# A nanobody against an archaeal lipoyl-binding domain

The target is the lipoyl-binding domain of a probable glycine cleavage system H protein from Korarchaeum cryptofilum. Its site spans several strands and their neighbouring loops, mixing hydrophobic side chains with charged ones.

Target sequence: RAIIGITSYAIEQLGDITFLEVKPKGTLIKKGEVLGVVESSKTTEKIYAPVSGEIVEINRDCGVVEEGSSEVPIGLEKIVEDPYEEGWIVVLE

Starting nanobody: QVQLQESGGGLVQPGGSLRLSCAASGFTVYDVNMSWVRQAPGEGREWVSRIFRNSDSTYYADSVKGRFTIARDNVKNTLYLLMDSLKSDDTAVYYCARLAWDSETGEPIYYWGQGTQVTVSS

Backbone model:
Amino acid sequence: RAIIGITSYAIEQLGDITFLEVKPKGTLIKKGEVLGVVESSKTTEKIYAPVSGEIVEINRDCGVVEEGSSEVPIGLEKIVEDPYEEGWIVVLE
Amino acid sequence: QVQLQESGGGLVQPGGSLRLSCAASGFTVYDVNMSWVRQAPGEGREWVSRIFRNSDSTYYADSVKGRFTIARDNVKNTLYLLMDSLKSDDTAVYYCARLAWDSETGEPIYYWGQGTQVTVSS
Repeated sequence: RAIIGITSYAIEQLGDITFLEVKPKGTLIKKGEVLGVVESSKTTEKIYAPVSGEIVEINRDCGVVEEGSSEVPIGLEKIVEDPYEEGWIVVLE
Repeated sequence: QVQLQESGGGLVQPGGSLRLSCAASGFTVYDVNMSWVRQAPGEGREWVSRIFRNSDSTYYADSVKGRFTIARDNVKNTLYLLMDSLKSDDTAVYYCARLAWDSETGEPIYYWGQGTQVTVSS
């Protein structure tokens, strides 16, 4: 069980996050594969899996959305404000 | 084949208005997130607006809030950016863009048009 987030250094490079989309809950991801994309006012970046596993949780309270979802991303500022506690993105098992 | 074609750029005076169009083929604009991105000479890209798939929800960068409006016409399969109260800082090449996930590779793919030049000059 691994809780995946964005480091404070990466957040500094991105600035304001405007969209963050991840592969759907239940997706099997190998270490090094792309599990999501983050968009900011400055750039876009891929989110790579640091370990292999299945996506079992997605942090919707912080505005993270699934690929194919029609959800509106609300709460993305929490990722910038608290990247190591509230600002997690997905959980891999 | 996915294609995006921007048009409607030009030279305008400060305070002027302009409507950009992005004609799309190979997909339905309502089904995906669509964005307008601009790039001034020698500068990085700025995501100025997005309209979310299957929704009327939108995002605007602070630099353009209250002045720009993103819209789509699902009959014409076209994305628009309505720009009012234009300022010299709005001078840039404007691109429409979409994010897609490649079903075969699982990789995110960004599709971009060739851009349309907007120049705001007195």

Numbering is sequential along each chain and follows no antibody scheme. All structures and effects on binding are computed predictions, not measurements. Each round alters the incumbent, the best design so far, and substitutions are always in the binder.

## The strand face around target F19 and E39

Round 1. Are N33->F, G106->R and Y110->T together neutral for binding?

Result: No, they are predicted to be detrimental. In the incumbent, N33 rests on target F19, the G106 backbone hydrogen-bonds to target K23, and Y110 bonds to target E39. The variant cannot be placed reliably, and no single substitution can be blamed.

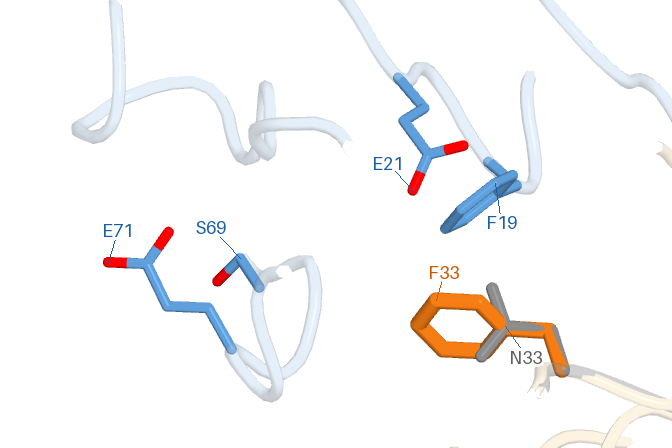
N33->F, overlaid on the incumbent's pose near target F19 and E21, with the old side chain gray, the new one orange and target residues blue. Here and below, any dashes link polar atoms that lie close in one sampled model; the discussion ignores those that don't recur across predictions.

Round 2. Is this binder improved by F52->N?

Result: It appears not; predicted binding worsens. F52, in CDR2, lies against target F19 and P73, and with asparagine no dependable pose emerges. A small polar amide is probably a poor partner for those rings.

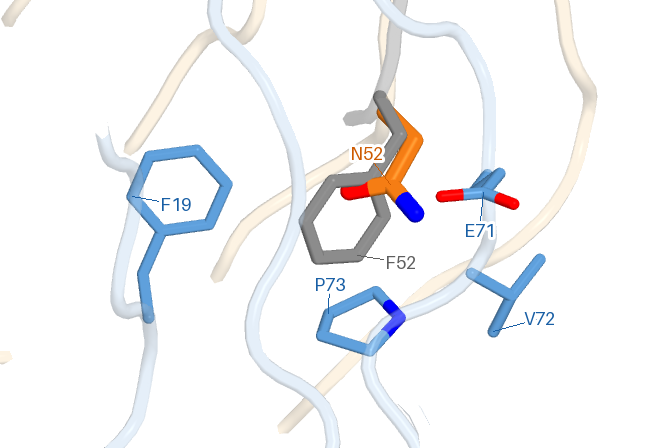
F52->N beside target F19, V72 and P73.

Round 3. Is Y110->L harmful or helpful to the complex?

Result: Harmful, by prediction. Y110, in CDR3, hydrogen-bonds to target E39 and leans on E39 and T44. Leucine cannot make that bond, but the variant's placement is too uncertain to establish the cause.

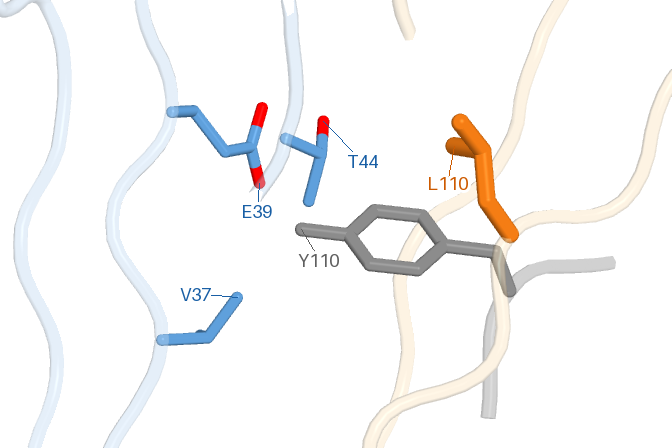
Y110->L beside target V37, E39 and T44.

Round 4. Is binding better after N33->V, or not?

Result: Not better; it is predicted to be about the same, so the incumbent stays. Both side chains touch target F19, suggesting that this CDR1 contact does not need an amide.

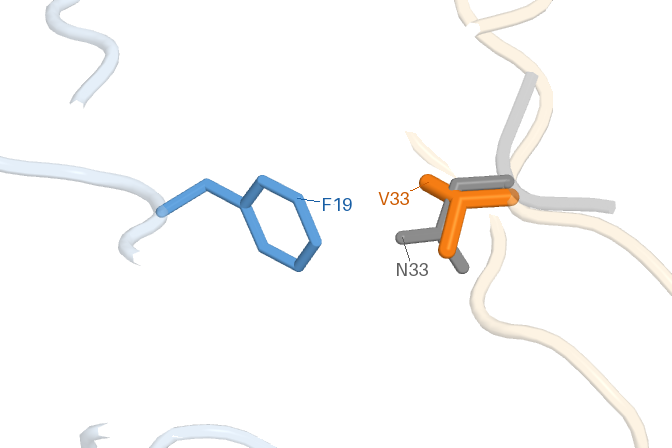
N33->V beside target F19.

Round 5. Is N33->K a neutral change as far as binding goes?

Result: No, it is predicted to be beneficial, and this variant becomes the incumbent. Lysine keeps the contact with target F19 and adds a salt bridge to E39, the likely source of the gain. Binder R50 also trades a hydrogen bond to the target's T18 backbone for one to the S40 backbone.

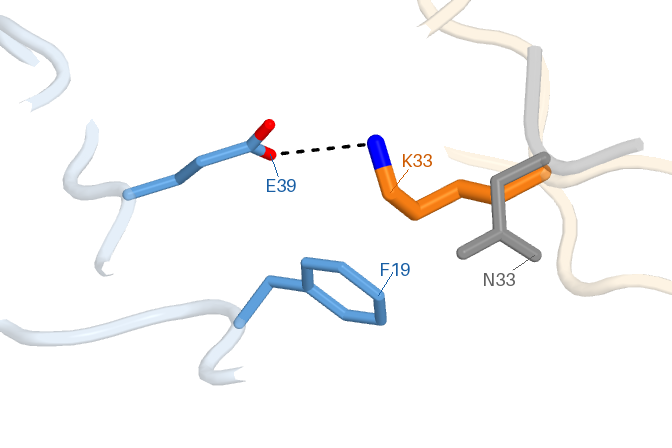
N33->K beside target F19 and E39.

Round 6. Does Y59->L improve this binder?

Result: Apparently not; modelled binding worsens. The CDR2 tyrosine sits against target T18, which leucine only grazes. Binder W47 gains contact with T18 but leaves target K42, T43 and T44, so the ring may also support neighbouring packing.

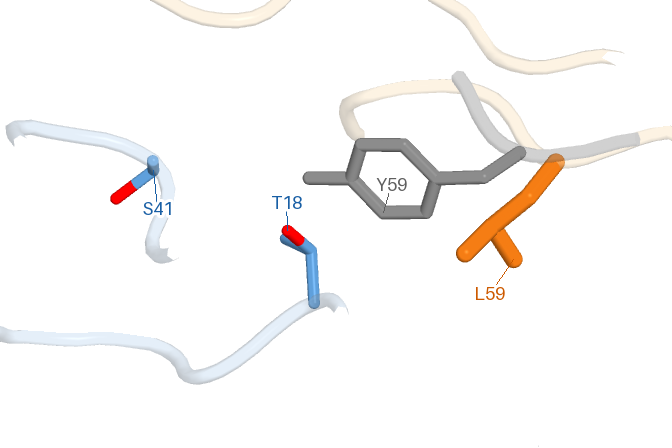
Y59->L beside target T18 and S41.

## Across the CDR loops

Round 7. Do R53->L, W101->N and G106->M together harm or help the complex?

Result: They are predicted to harm it greatly. In the incumbent, R53 forms a salt bridge with target E21, W101 bonds to E21 and covers target V34, G36 and V37, and G106 bonds to target K23. The variant has no trustworthy pose. Lost charge and lost aromatic surface are plausible causes, inseparable here.

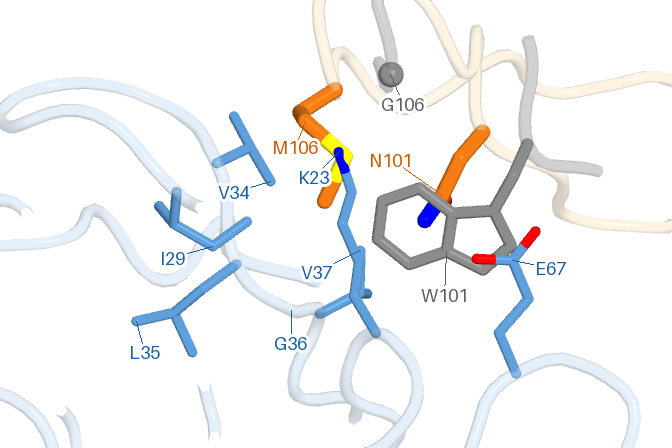
W101->N and G106->M, overlaid on the incumbent's pose near target K23, V34, V37 and E67.

Round 8. Is binding better after K33->N, F52->Y and Y110->T, or not?

Result: Better, yes, by prediction, and all three pass into the new incumbent. Y52 still meets target F19 and P73 and adds a hydrogen bond to the T18 backbone. Binder positions 33 and 110 both release target E39, while framework W47 gains a hydrogen bond to it. The new bonds may outweigh the losses, though this round isolates none of the substitutions.

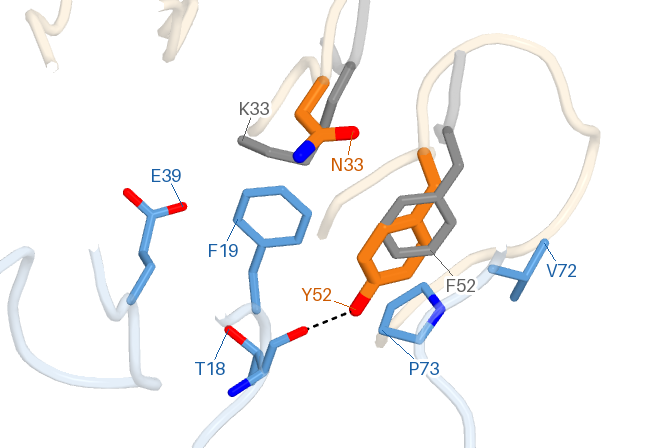
F52->Y and K33->N among target T18, F19, E39 and P73.

Round 9. Is the combination of Y30->N, N54->G and G106->R neutral?

Result: No, the computed effect is detrimental. Position 30 has no lasting target contact either way. Glycine at 54 gives up a hydrogen bond to target S70, and R106 keeps its backbone bond to target K23 but brings like charges together. Either change could contribute.

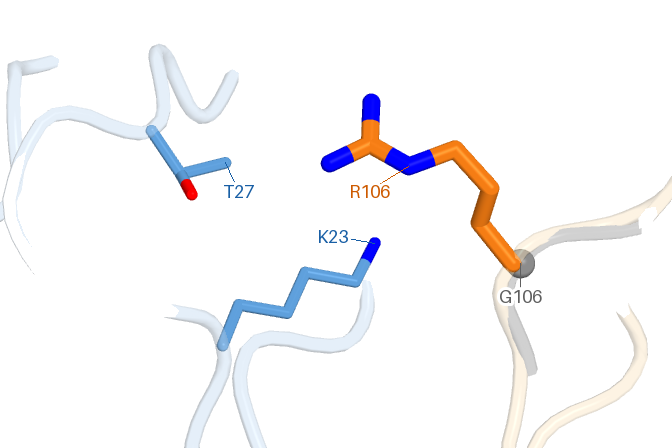
G106->R beside target K23 and T27.

## Around target E21

Round 10. Is the binder improved by R53->E?

Result: It appears not; expected binding weakens. This CDR2 arginine pairs with target E21 and hydrogen-bonds to the backbone of E66 and S69. Glutamate merely brushes S69 and S70, presumably because it cannot donate those bonds and carries the same charge as E21.

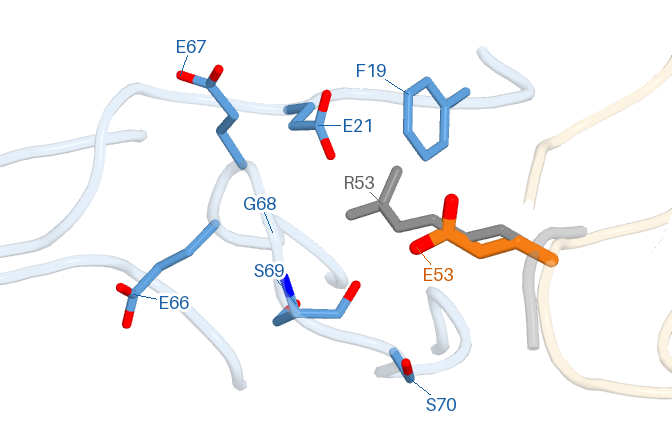
R53->E near target E21, E66, S69 and S70.

Round 11. Is W101->Y harmful or helpful to the complex?

Result: Harmful, as modelled. Tyrosine at this CDR3 position retains the hydrogen bond to target E21 but loses touch with K23, V34, G36 and V37. Its single ring seems too small to cover the patch.

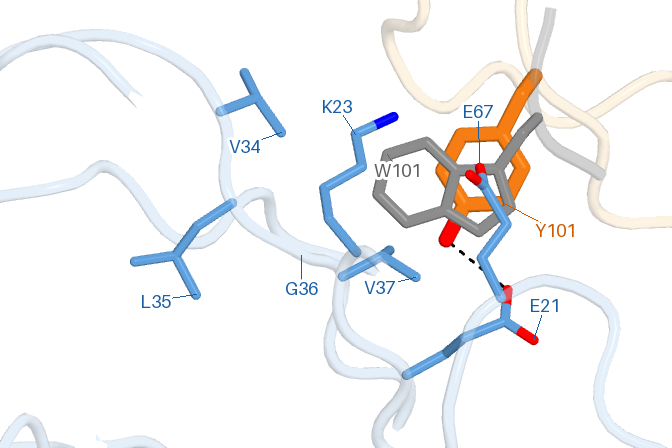
W101->Y among target E21, K23, V34 and V37.

Round 12. Is binding better after W101->N, or not?

Result: Not. It is predicted to be far worse. Asparagine hydrogen-bonds to target E21 and E67, yet of tryptophan's packing partners it keeps only E67. The decline from tryptophan through tyrosine to asparagine suggests that covered surface matters more here than added hydrogen bonds.

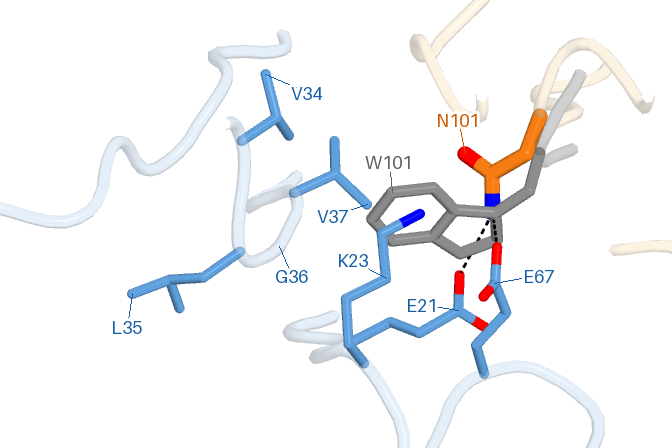
W101->N among target E21, V34, V37 and E67.

Round 13. Is R53->S neutral for binding?

Result: No, it is predicted to be detrimental. Serine loses the links to target E21, E66 and S69, although binder Y59 gains a bond to target D16. Since an uncharged residue also falls short, repulsion alone is an unlikely explanation at 53; arginine's reach and hydrogen-bond donors probably count.

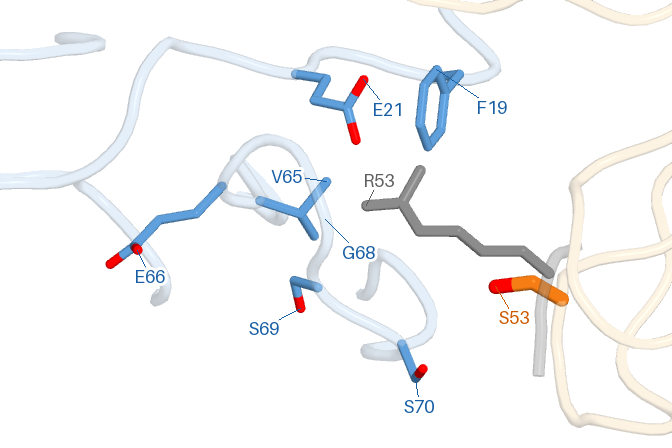
R53->S near target E21, E66, S69 and S70.

## Around target T18 and K23

Round 14. Do N33->K, Y52->V and G106->Q together improve this binder?

Result: It appears not; predicted binding worsens sharply. The incumbent's residues contact target F19, T18, P73 and K23, whereas the variant finds no convincing placement. Losing the ring at 52 is a reasonable suspect given round 2, but the effects are not separated.

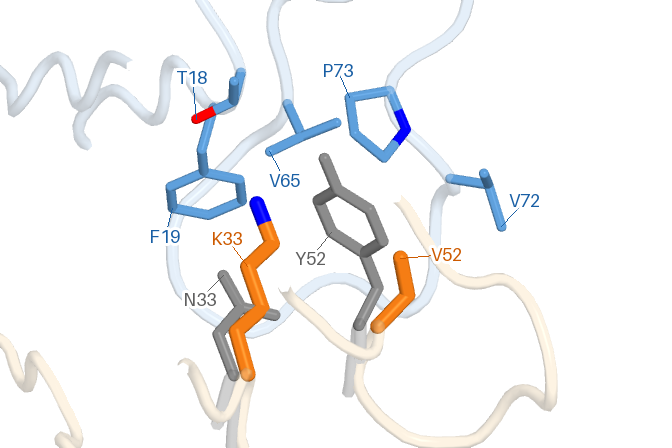
Y52->V and N33->K, overlaid on the incumbent's pose near target T18, F19 and P73.

Round 15. Does G106->Y harm or help the complex?

Result: It is predicted to harm it. The backbone bond to target K23 survives, the ring adds no contact, and binder W47 loses its hold on target E39. Glycine may permit a CDR3 shape that bulkier residues disturb.

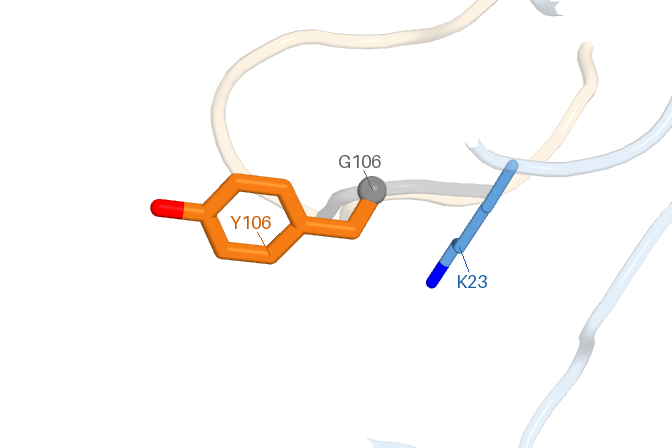
G106->Y beside target K23.

Round 16. Is binding better after Y52->F, or not?

Result: Not. Computed binding is worse. Phenylalanine preserves the packing against target F19 and P73 but lacks the bond to the T18 backbone, and binder W47 again lets go of target E39. Only a hydroxyl is removed, which supports a role for it in the gain of round 8.

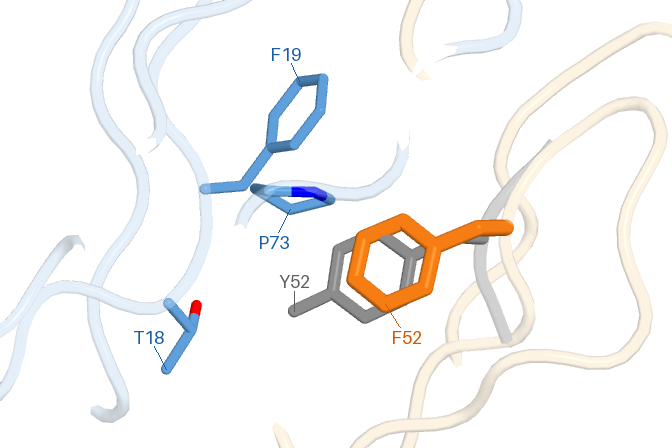
Y52->F beside target T18, F19 and P73.

## The margins of the interface

Round 17. Is S55->R a neutral change?

Result: No, it is predicted to be detrimental. Serine, in CDR2, hardly reaches target V72, while arginine lies against S70 and V72 and bonds to the S70 backbone. However, binder R53 loses its bond to target E66, and binder N54 its packing against S70. The new contacts may come at the neighbours' expense.

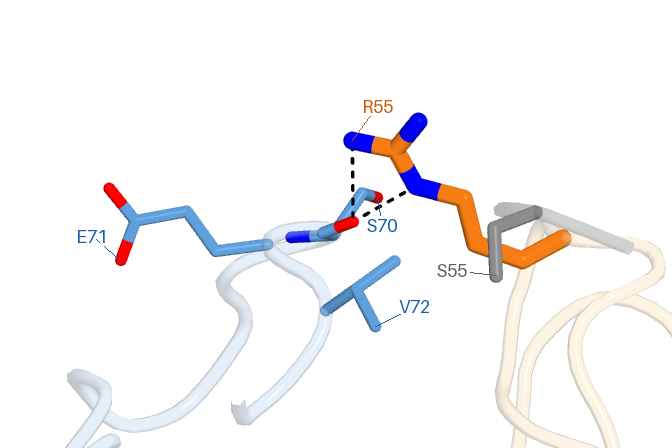
S55->R beside target S70, E71 and V72.

Round 18. Is this binder improved by V32->A?

Result: It appears so, by a large predicted margin, and the variant becomes the incumbent. Neither residue at this CDR1 position makes steady contact with the target. Elsewhere, binder R50 settles against target F19, binder R53 bonds to the target's G68 backbone, and binder Y59 bonds to target D16. In exchange, R50 loses its T18 bond and E39 packing, and R53 its E21 salt bridge. These trades do not clearly explain the gain; a smaller side chain may let the loops sit differently.

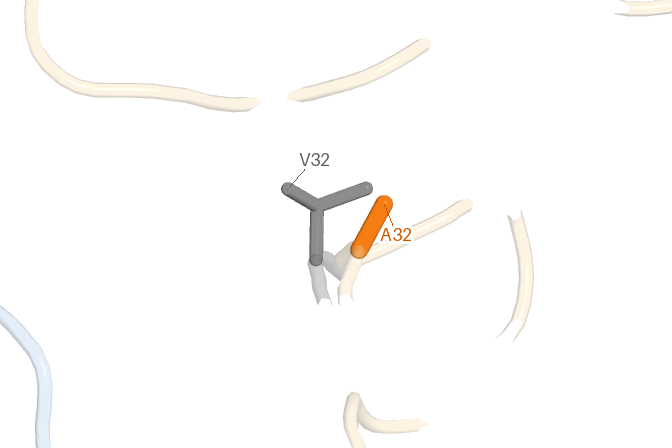
V32->A, with no target residue close enough to be drawn.

## The whole interface

The best design overall comes from round 18 and carries V32->A, F52->Y and Y110->T relative to the start. Its interface is modelled with confidence, and its predicted binding is far better than the starting nanobody's.

Final sequence: QVQLQESGGGLVQPGGSLRLSCAASGFTVYDANMSWVRQAPGEGREWVSRIYRNSDSTYYADSVKGRFTIARDNVKNTLYLLMDSLKSDDTAVYYCARLAWDSETGEPITYWGQGTQVTVSS

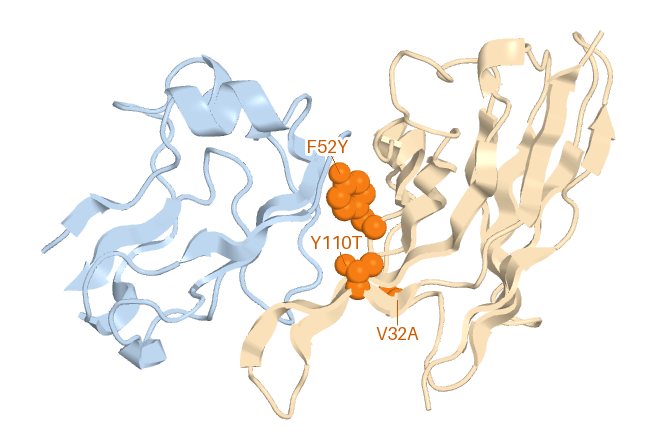
The final complex, with the target pale blue, the binder pale orange and side chains that differ from the start as orange spheres.

What, then, does this target want? The predictions favor aromatic residues on its strand face: tryptophan at 101 for broad coverage beside target E21, tyrosine at 52 to meet target F19 and P73 while bonding to the T18 backbone, and tyrosine at 59 against T18. They also favor arginine at 53, reaching the target backbone around S69. Binder W47 and R50 engage target E39, and binder N54 bonds to target S70, though none is varied alone.

Small residues are preferred at binder positions 32 (alanine) and 106 (glycine). Position 33 is more tolerant, accepting asparagine, valine or lysine in the starting design. Position 110 is less clear, since leucine loses ground and threonine is carried forward only alongside other substitutions.

The predictions argue against shrinking the aromatics at 52, 59 and 101, putting a short or acidic residue at 53, and adding bulk at 55 or 106, even when that bulk makes new contacts.